# Nanobody substitutions at an ATPase interface

The target was an ATPase from the TACK group.

Target sequence: MVVKVVKRNGSVEEFAREKLVTSILKTGSDLCTARELAEEVERHFAGRDEVKSEEIRSKVLELLKEKDVRLYENWIVYDRAVKKRL

Starting nanobody (VHH), numbered sequentially along the chain: QVQLVESGGGSVQAGGSLRLSCVASGDISDLDLVGWFRQAPGKEREGVAALLDFFDDTYYADSVKGRFTVSLDNAKNTVYLQMNSLKPEDTALYYCAASEYGGLDLLRPEEYKYWGQGTQVTVSA

All structures and binding effects described here were computed rather than measured.

## CDR3 and the CDR2 aromatics

In trial 1, adding Tyr101Met to the binder was predicted to weaken binding. The CDR3 tyrosine had rested against target Leu25 and Leu31. Methionine is also hydrophobic, though flexible and without a ring, but the variant could not be placed reliably on the target, so its contacts offered no explanation. The starting design remained the running best.

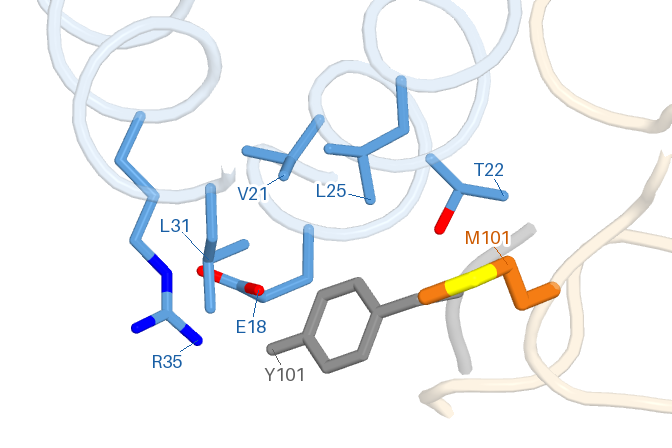
Binder Tyr101Met near target Leu25 and Leu31, with the old side chain in gray, the new one in orange and target residues in blue. In every panel, a dashed line is a polar contact in that particular model; a bond that most other predictions lack is treated as absent in the text.

Carrying Phe55Pro and Tyr59Ile in trial 2, the binder was expected to lose affinity. In CDR2, Phe55 had nestled among target Leu20, Ser23, Ser53, Ile56, Arg57 and Trp75, while Tyr59 had hydrogen-bonded to target Lys26 and leaned on Tyr78 and Val82. No dependable arrangement emerged for the variant. Losing either ring could have cost packing, and proline could also have distorted the loop.

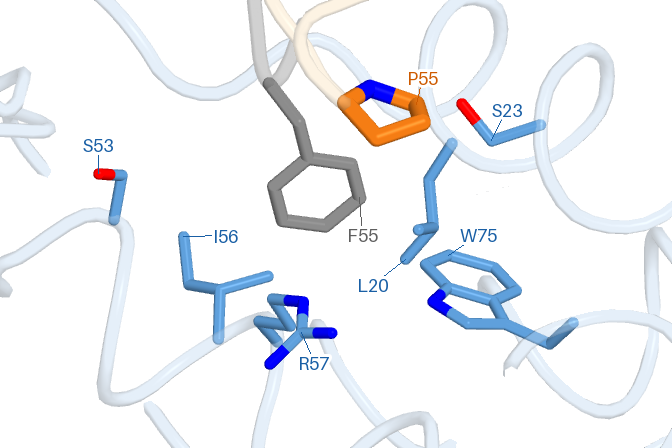
Binder Phe55Pro with target Leu20, Ile56, Arg57 and Trp75.

## CDR1 and CDR3 along the target surface

Trial 3 evaluated Asp32Ser and Leu104Pro, and the result was a tighter predicted binder than the running best. In CDR1, Ser32 kept the aspartate's contacts with target Lys19 and Thr22 and added a hydrogen bond to Thr22. In CDR3, Pro104 gave up target Thr27 but retained the contact with Gly28 and a backbone hydrogen bond to Tyr78. The salt bridge to target Lys7 also passed from binder Asp53 to Asp56. The new hydrogen bond or a stiffer loop may have helped, but neither substitution was tested alone. Both were carried forward.

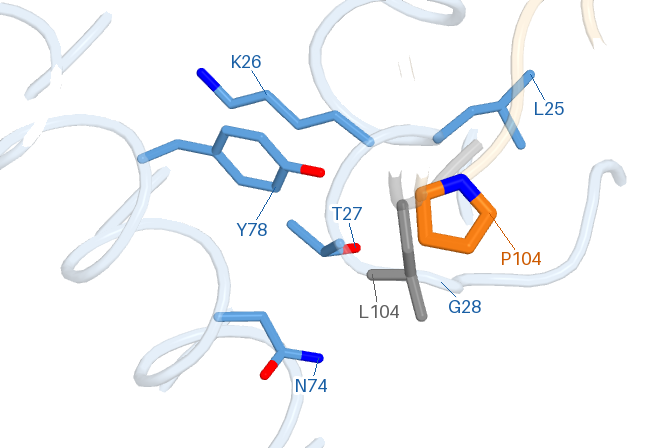
Binder Leu104Pro with target Thr27, Gly28 and Tyr78.

Adding Gly103Arg in trial 4 made essentially no difference to predicted binding. The CDR3 glycine had only grazed target Leu25 and Lys26, whereas arginine hydrogen-bonded to the backbone of target Ser29. The cost of immobilizing a long, well-hydrated side chain may have cancelled the value of that bond. The substitution was not kept.

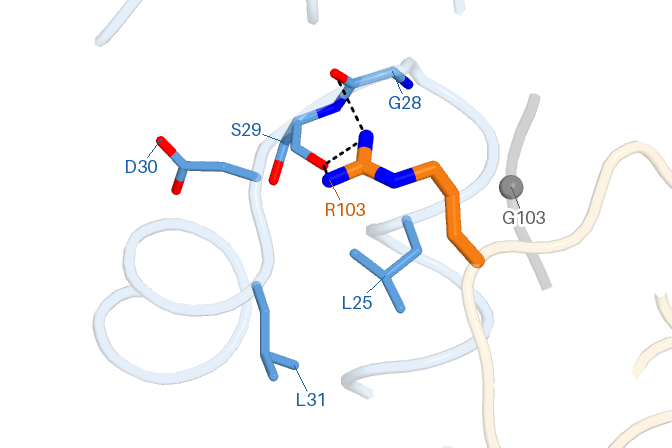
Binder Gly103Arg with target Leu25, Gly28 and Ser29.

With Tyr101Thr and Asp105Gly in trial 5, the binder's computed affinity rose. In the running best, Tyr101 had hydrogen-bonded to target Glu18 and Arg35 and lain against Val21, Leu25 and Leu31. Threonine merely brushed target Thr22 and Leu25, and Gly105 lost the aspartate's faint contact with target Tyr78. These diminished contacts did not explain the gain, though they showed that the tyrosine was dispensable in this combination. Both CDR3 substitutions joined the running best.

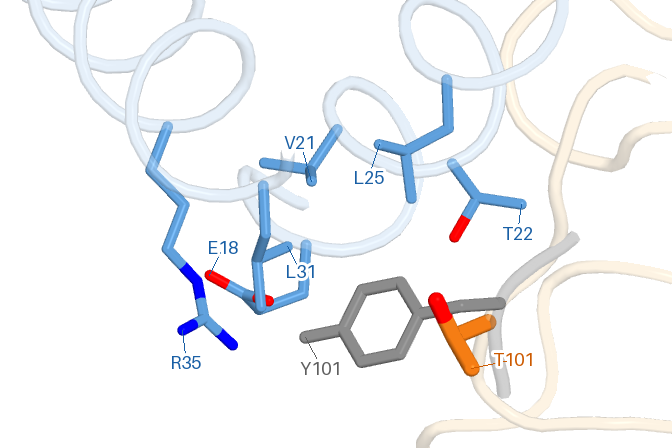
Binder Tyr101Thr with target Glu18, Thr22, Leu25 and Arg35.

## Packing along CDR2

Trial 6 examined Leu52Val and Phe54Tyr, which gave a far looser modelled binder than the running best. Leu52 had sat against target Thr22. Phe54 had fitted among target Phe15, Lys19, Leu20 and Ile56, with a backbone hydrogen bond to Lys7. The variant had no trustworthy bound structure. Valine may have been too short, or the tyrosine hydroxyl may have been unwelcome in largely nonpolar surroundings.

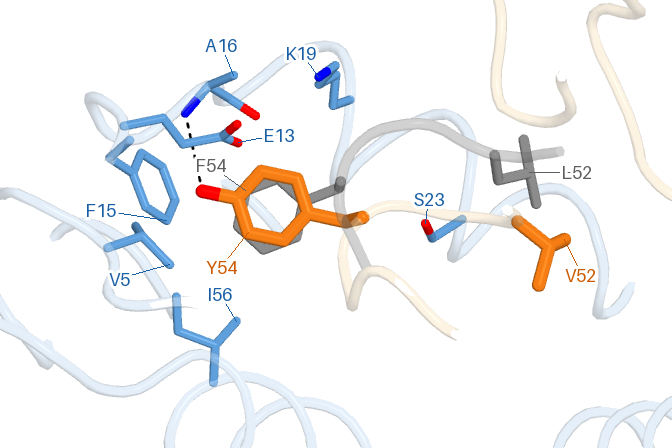
Binder Phe54Tyr and Leu52Val with target Phe15, Lys19, Ser23 and Ile56.

In trial 7, adding Thr58Val was predicted to make binding weaker. Threonine had made only glancing contact with target Val82, and valine similarly skimmed Val82 and Lys83. Elsewhere, target Thr22 lost its packing with binder Leu52 and its backbone hydrogen bond with binder Glu100. Exchanging a hydroxyl for a methyl may therefore have altered how the nanobody sat, even from a position with little direct contact.

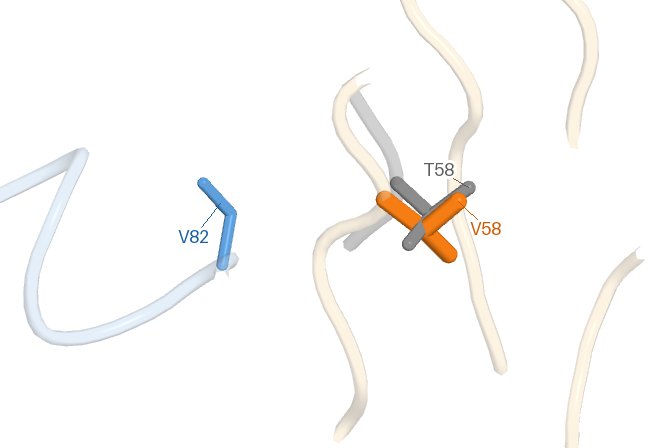
Binder Thr58Val with target Val82.

When the binder carried Phe55Ser and Gly103Arg in trial 8, its expected affinity fell sharply. Neither new side chain could be located with confidence. A small, polar serine would leave empty much of the space that Phe55 had filled between target Leu20, Ile56 and Trp75. Gly103 had been peripheral, and Gly103Arg alone had been neutral, so losing the ring was the likelier cause, although that earlier test used a different CDR3 sequence.

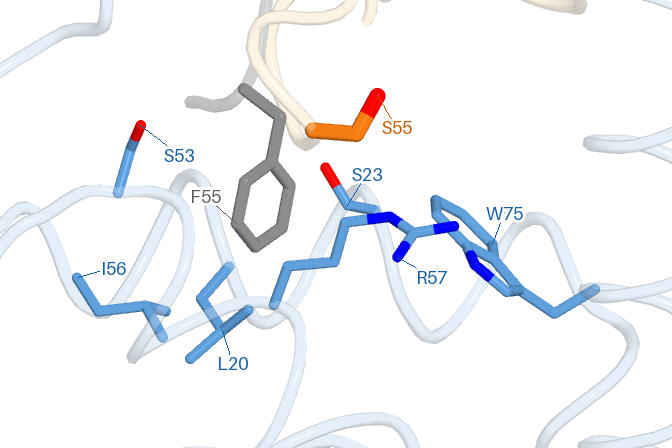
Binder Phe55Ser with target Leu20, Ser23, Ile56 and Trp75.

Tyr59Glu was the subject of trial 9, and the variant was predicted to bind far more loosely than the running best. Tyrosine had supplied both a hydrogen bond to target Lys26 and a ring against target Tyr78. Glutamate might in principle pair with the lysine, but no convincing complex formed. This suggested that a negative charge could not replace the combination of aromatic surface and hydroxyl.

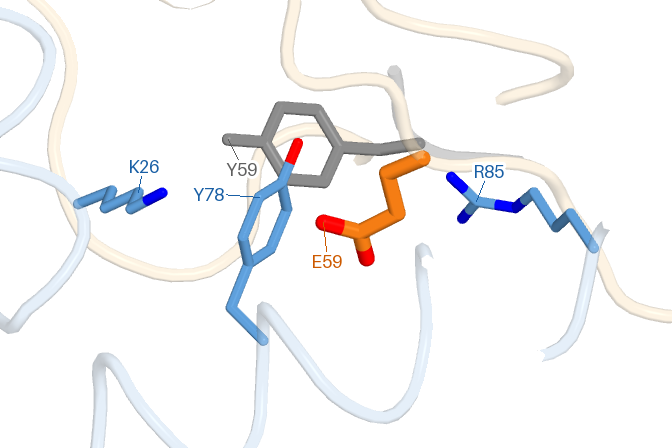
Binder Tyr59Glu with target Lys26, Tyr78 and Arg85.

Introducing Leu52Asp in trial 10 made computed binding much weaker. Leucine had provided a nonpolar surface against target Thr22, and the variant's placement was uncertain. Although target Lys19 and Lys26 lay nearby, aspartate would probably have had to shed water while offering less packing. As with Tyr59Glu, neighboring positive charges were not enough to make an acid useful.

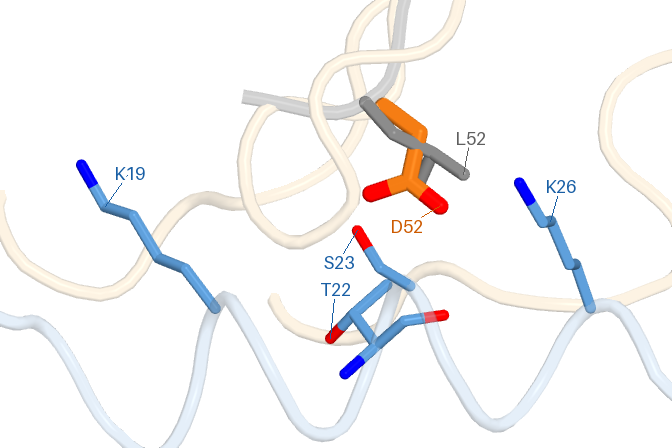
Binder Leu52Asp, laid onto the earlier design's pose, with target Lys19, Thr22, Ser23 and Lys26.

## CDR1 and the acidic residues of CDR2

With Leu33Ser and Asp56Asn in trial 11, the binder's predicted affinity dropped steeply. Leu33 in CDR1 had scarcely reached target Thr22, while Asp56 had formed a salt bridge with target Lys7. The new contacts could not be established. Asparagine removed the charge needed for that bridge, and serine may have removed hydrophobic support within the nanobody, but their effects could not be separated.

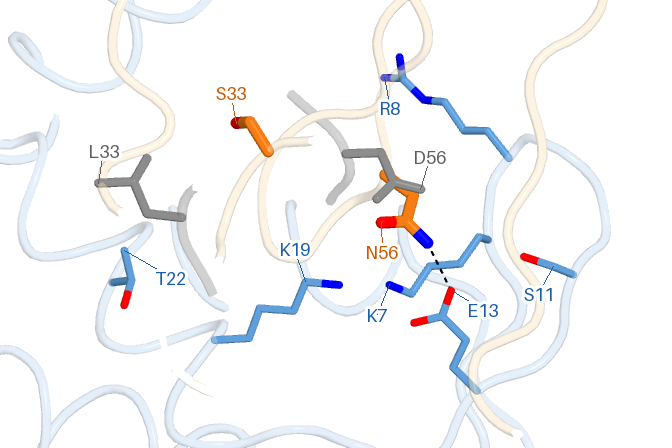
Binder Asp56Asn and Leu33Ser with target Lys7, Arg8 and Thr22.

Trial 12 tested Ser32Asn and Asp57Gly, yielding a much looser binder than the running best in the prediction. Ser32 had fitted against target Lys19 and Thr22, hydrogen-bonding to the latter. Asp57 had formed salt bridges with target Lys26, Arg57 and Arg85, despite the like charge of target Asp79 nearby. The variant found no reliable position. Glycine left the basic cluster without its partner and may have loosened the loop, while the larger asparagine may have crowded CDR1.

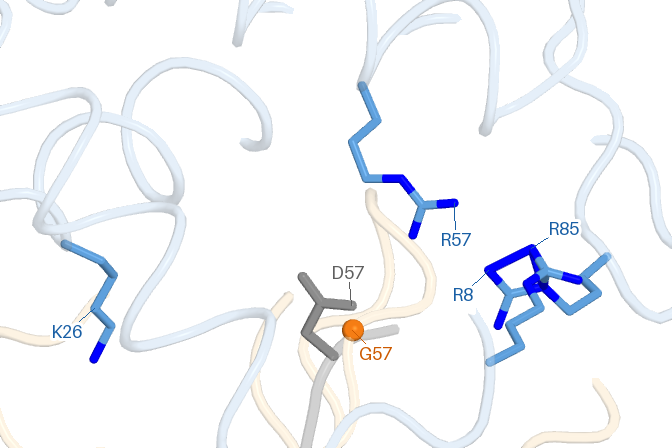
Binder Asp57Gly with target Arg8, Lys26, Arg57 and Arg85.

## CDR3 beside target Gly28

Adding Pro104Phe in trial 13 was expected to weaken binding. Proline had lain against target Gly28, and phenylalanine reached both Thr27 and Gly28, much as the original leucine had. The broader contact did not account for the loss. One possibility was that proline's restraint on the CDR3 backbone mattered more than extra surface, and Pro104 stayed.

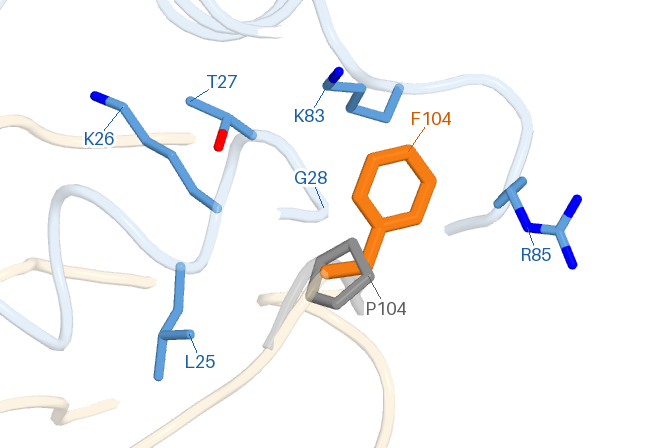
Binder Pro104Phe with target Thr27 and Gly28.

## CDR2 between hydrophobic and basic patches

Bearing Phe55Trp and Tyr59Ile in trial 14, the binder suffered a large fall in modelled affinity. No credible bound arrangement was obtained. Tryptophan may have been too bulky for the phenylalanine's place among target Leu20, Ile56 and Trp75, and isoleucine could not reproduce the tyrosine's hydrogen bond to target Lys26. Since Tyr59Ile was never tried alone, its share of the loss remained unknown.

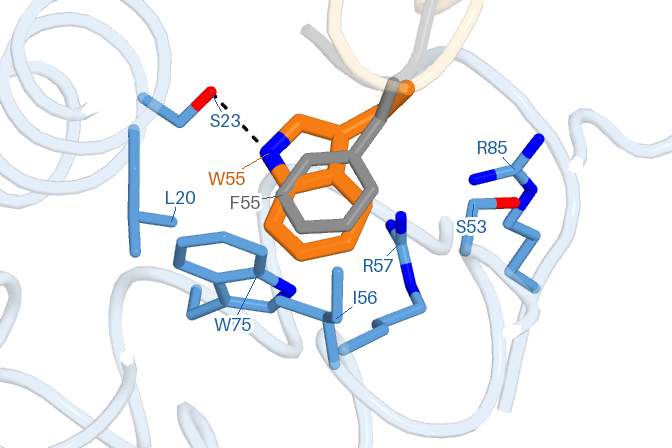
Binder Phe55Trp with target Leu20, Ile56, Arg57 and Trp75.

Trial 15 assessed Phe55Tyr and Asp57Gln, and the resulting binder was computed to hold the target far more loosely than the running best. Its bound geometry was unresolved. Tyrosine would bring a hydroxyl into the largely hydrophobic pocket that Phe55 had occupied, while neutral glutamine could not keep the salt bridges to target Lys26, Arg57 and Arg85. Either change could have been costly.

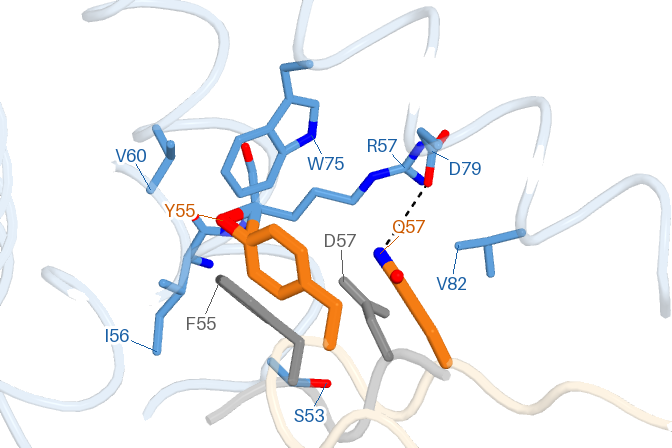
Binder Phe55Tyr and Asp57Gln with target Ile56, Arg57, Trp75 and Asp79.

In trial 16, adding Asp56Glu was predicted to tighten binding. Aspartate had formed a salt bridge with target Lys7. Glutamate instead lay along that lysine, with a backbone hydrogen bond to target Arg8 and a hydrogen bond to target Asn9. Binder Leu31 also gained a backbone hydrogen bond to target Lys19. The extra methylene plausibly supplied the reach to Asn9 while keeping a negative charge near basic residues. Glu56 was carried forward.

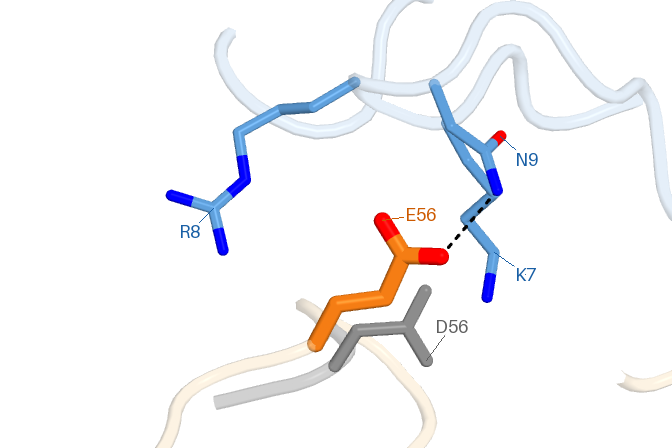
Binder Asp56Glu with target Lys7, Arg8 and Asn9.

When the binder carried Asp57Ile and Thr58Asp in trial 17, its predicted affinity fell greatly. Asp57 had been salt-bridged to target Arg8, Lys26 and Arg57, whereas Thr58 had only brushed target Val82 and Arg85. The variant could not be positioned with any certainty. An acid one residue along apparently could not stand in for Asp57, perhaps because it faced another way, though Thr58Asp may also have done harm itself.

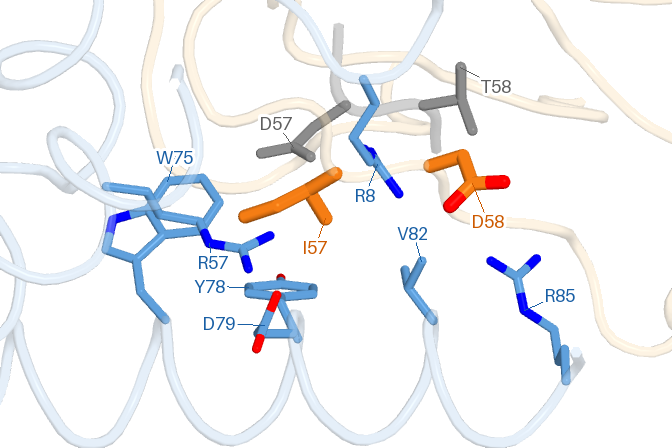
Binder Asp57Ile and Thr58Asp with target Arg8, Arg57, Asp79, Val82 and Arg85.

## The whole interface

The overall best design came from trial 16 and carried Asp32Ser, Asp56Glu, Tyr101Thr, Leu104Pro and Asp105Gly. It was predicted to bind far better than the starting nanobody, and its interface was modelled with confidence.

Final sequence: QVQLVESGGGSVQAGGSLRLSCVASGDISDLSLVGWFRQAPGKEREGVAALLDFFEDTYYADSVKGRFTVSLDNAKNTVYLQMNSLKPEDTALYYCAASETGGPGLLRPEEYKYWGQGTQVTVSA

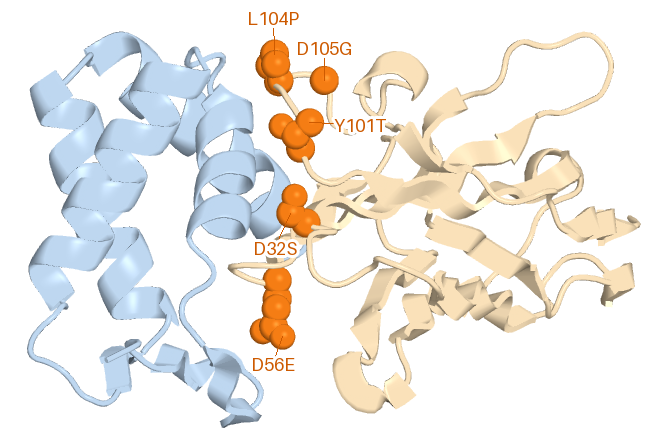
The whole final complex, with the target in pale blue, the binder in pale orange and side chains that differ from the start as orange spheres.

The predictions favored an interface carried by CDR2. Phenylalanines at binder positions 54 and 55 filled the hydrophobic region around target Phe15, Leu20, Ile56 and Trp75. Binder Asp57 met target Arg8, Lys26 and Arg57. Every variant altering these binder residues fared worse, although each also carried a second substitution. Single substitutions gave more direct support to nonpolar Leu52 against target Thr22, the longer acid Glu56 beside target Lys7 and Asn9, hydroxyl-bearing Thr58, and aromatic Tyr59 at target Lys26 and Tyr78.

Around that core, the predictions favored compact binder side chains: Pro104 against target Gly28 and, on the evidence of paired substitutions only, Ser32, Thr101 and Gly105. They argued against resizing or hydroxylating the central phenylalanines, neutralizing or moving the CDR2 acids, placing acids at binder positions 52 or 59, and trading Pro104 for a bulky aromatic ring merely to touch more of the target.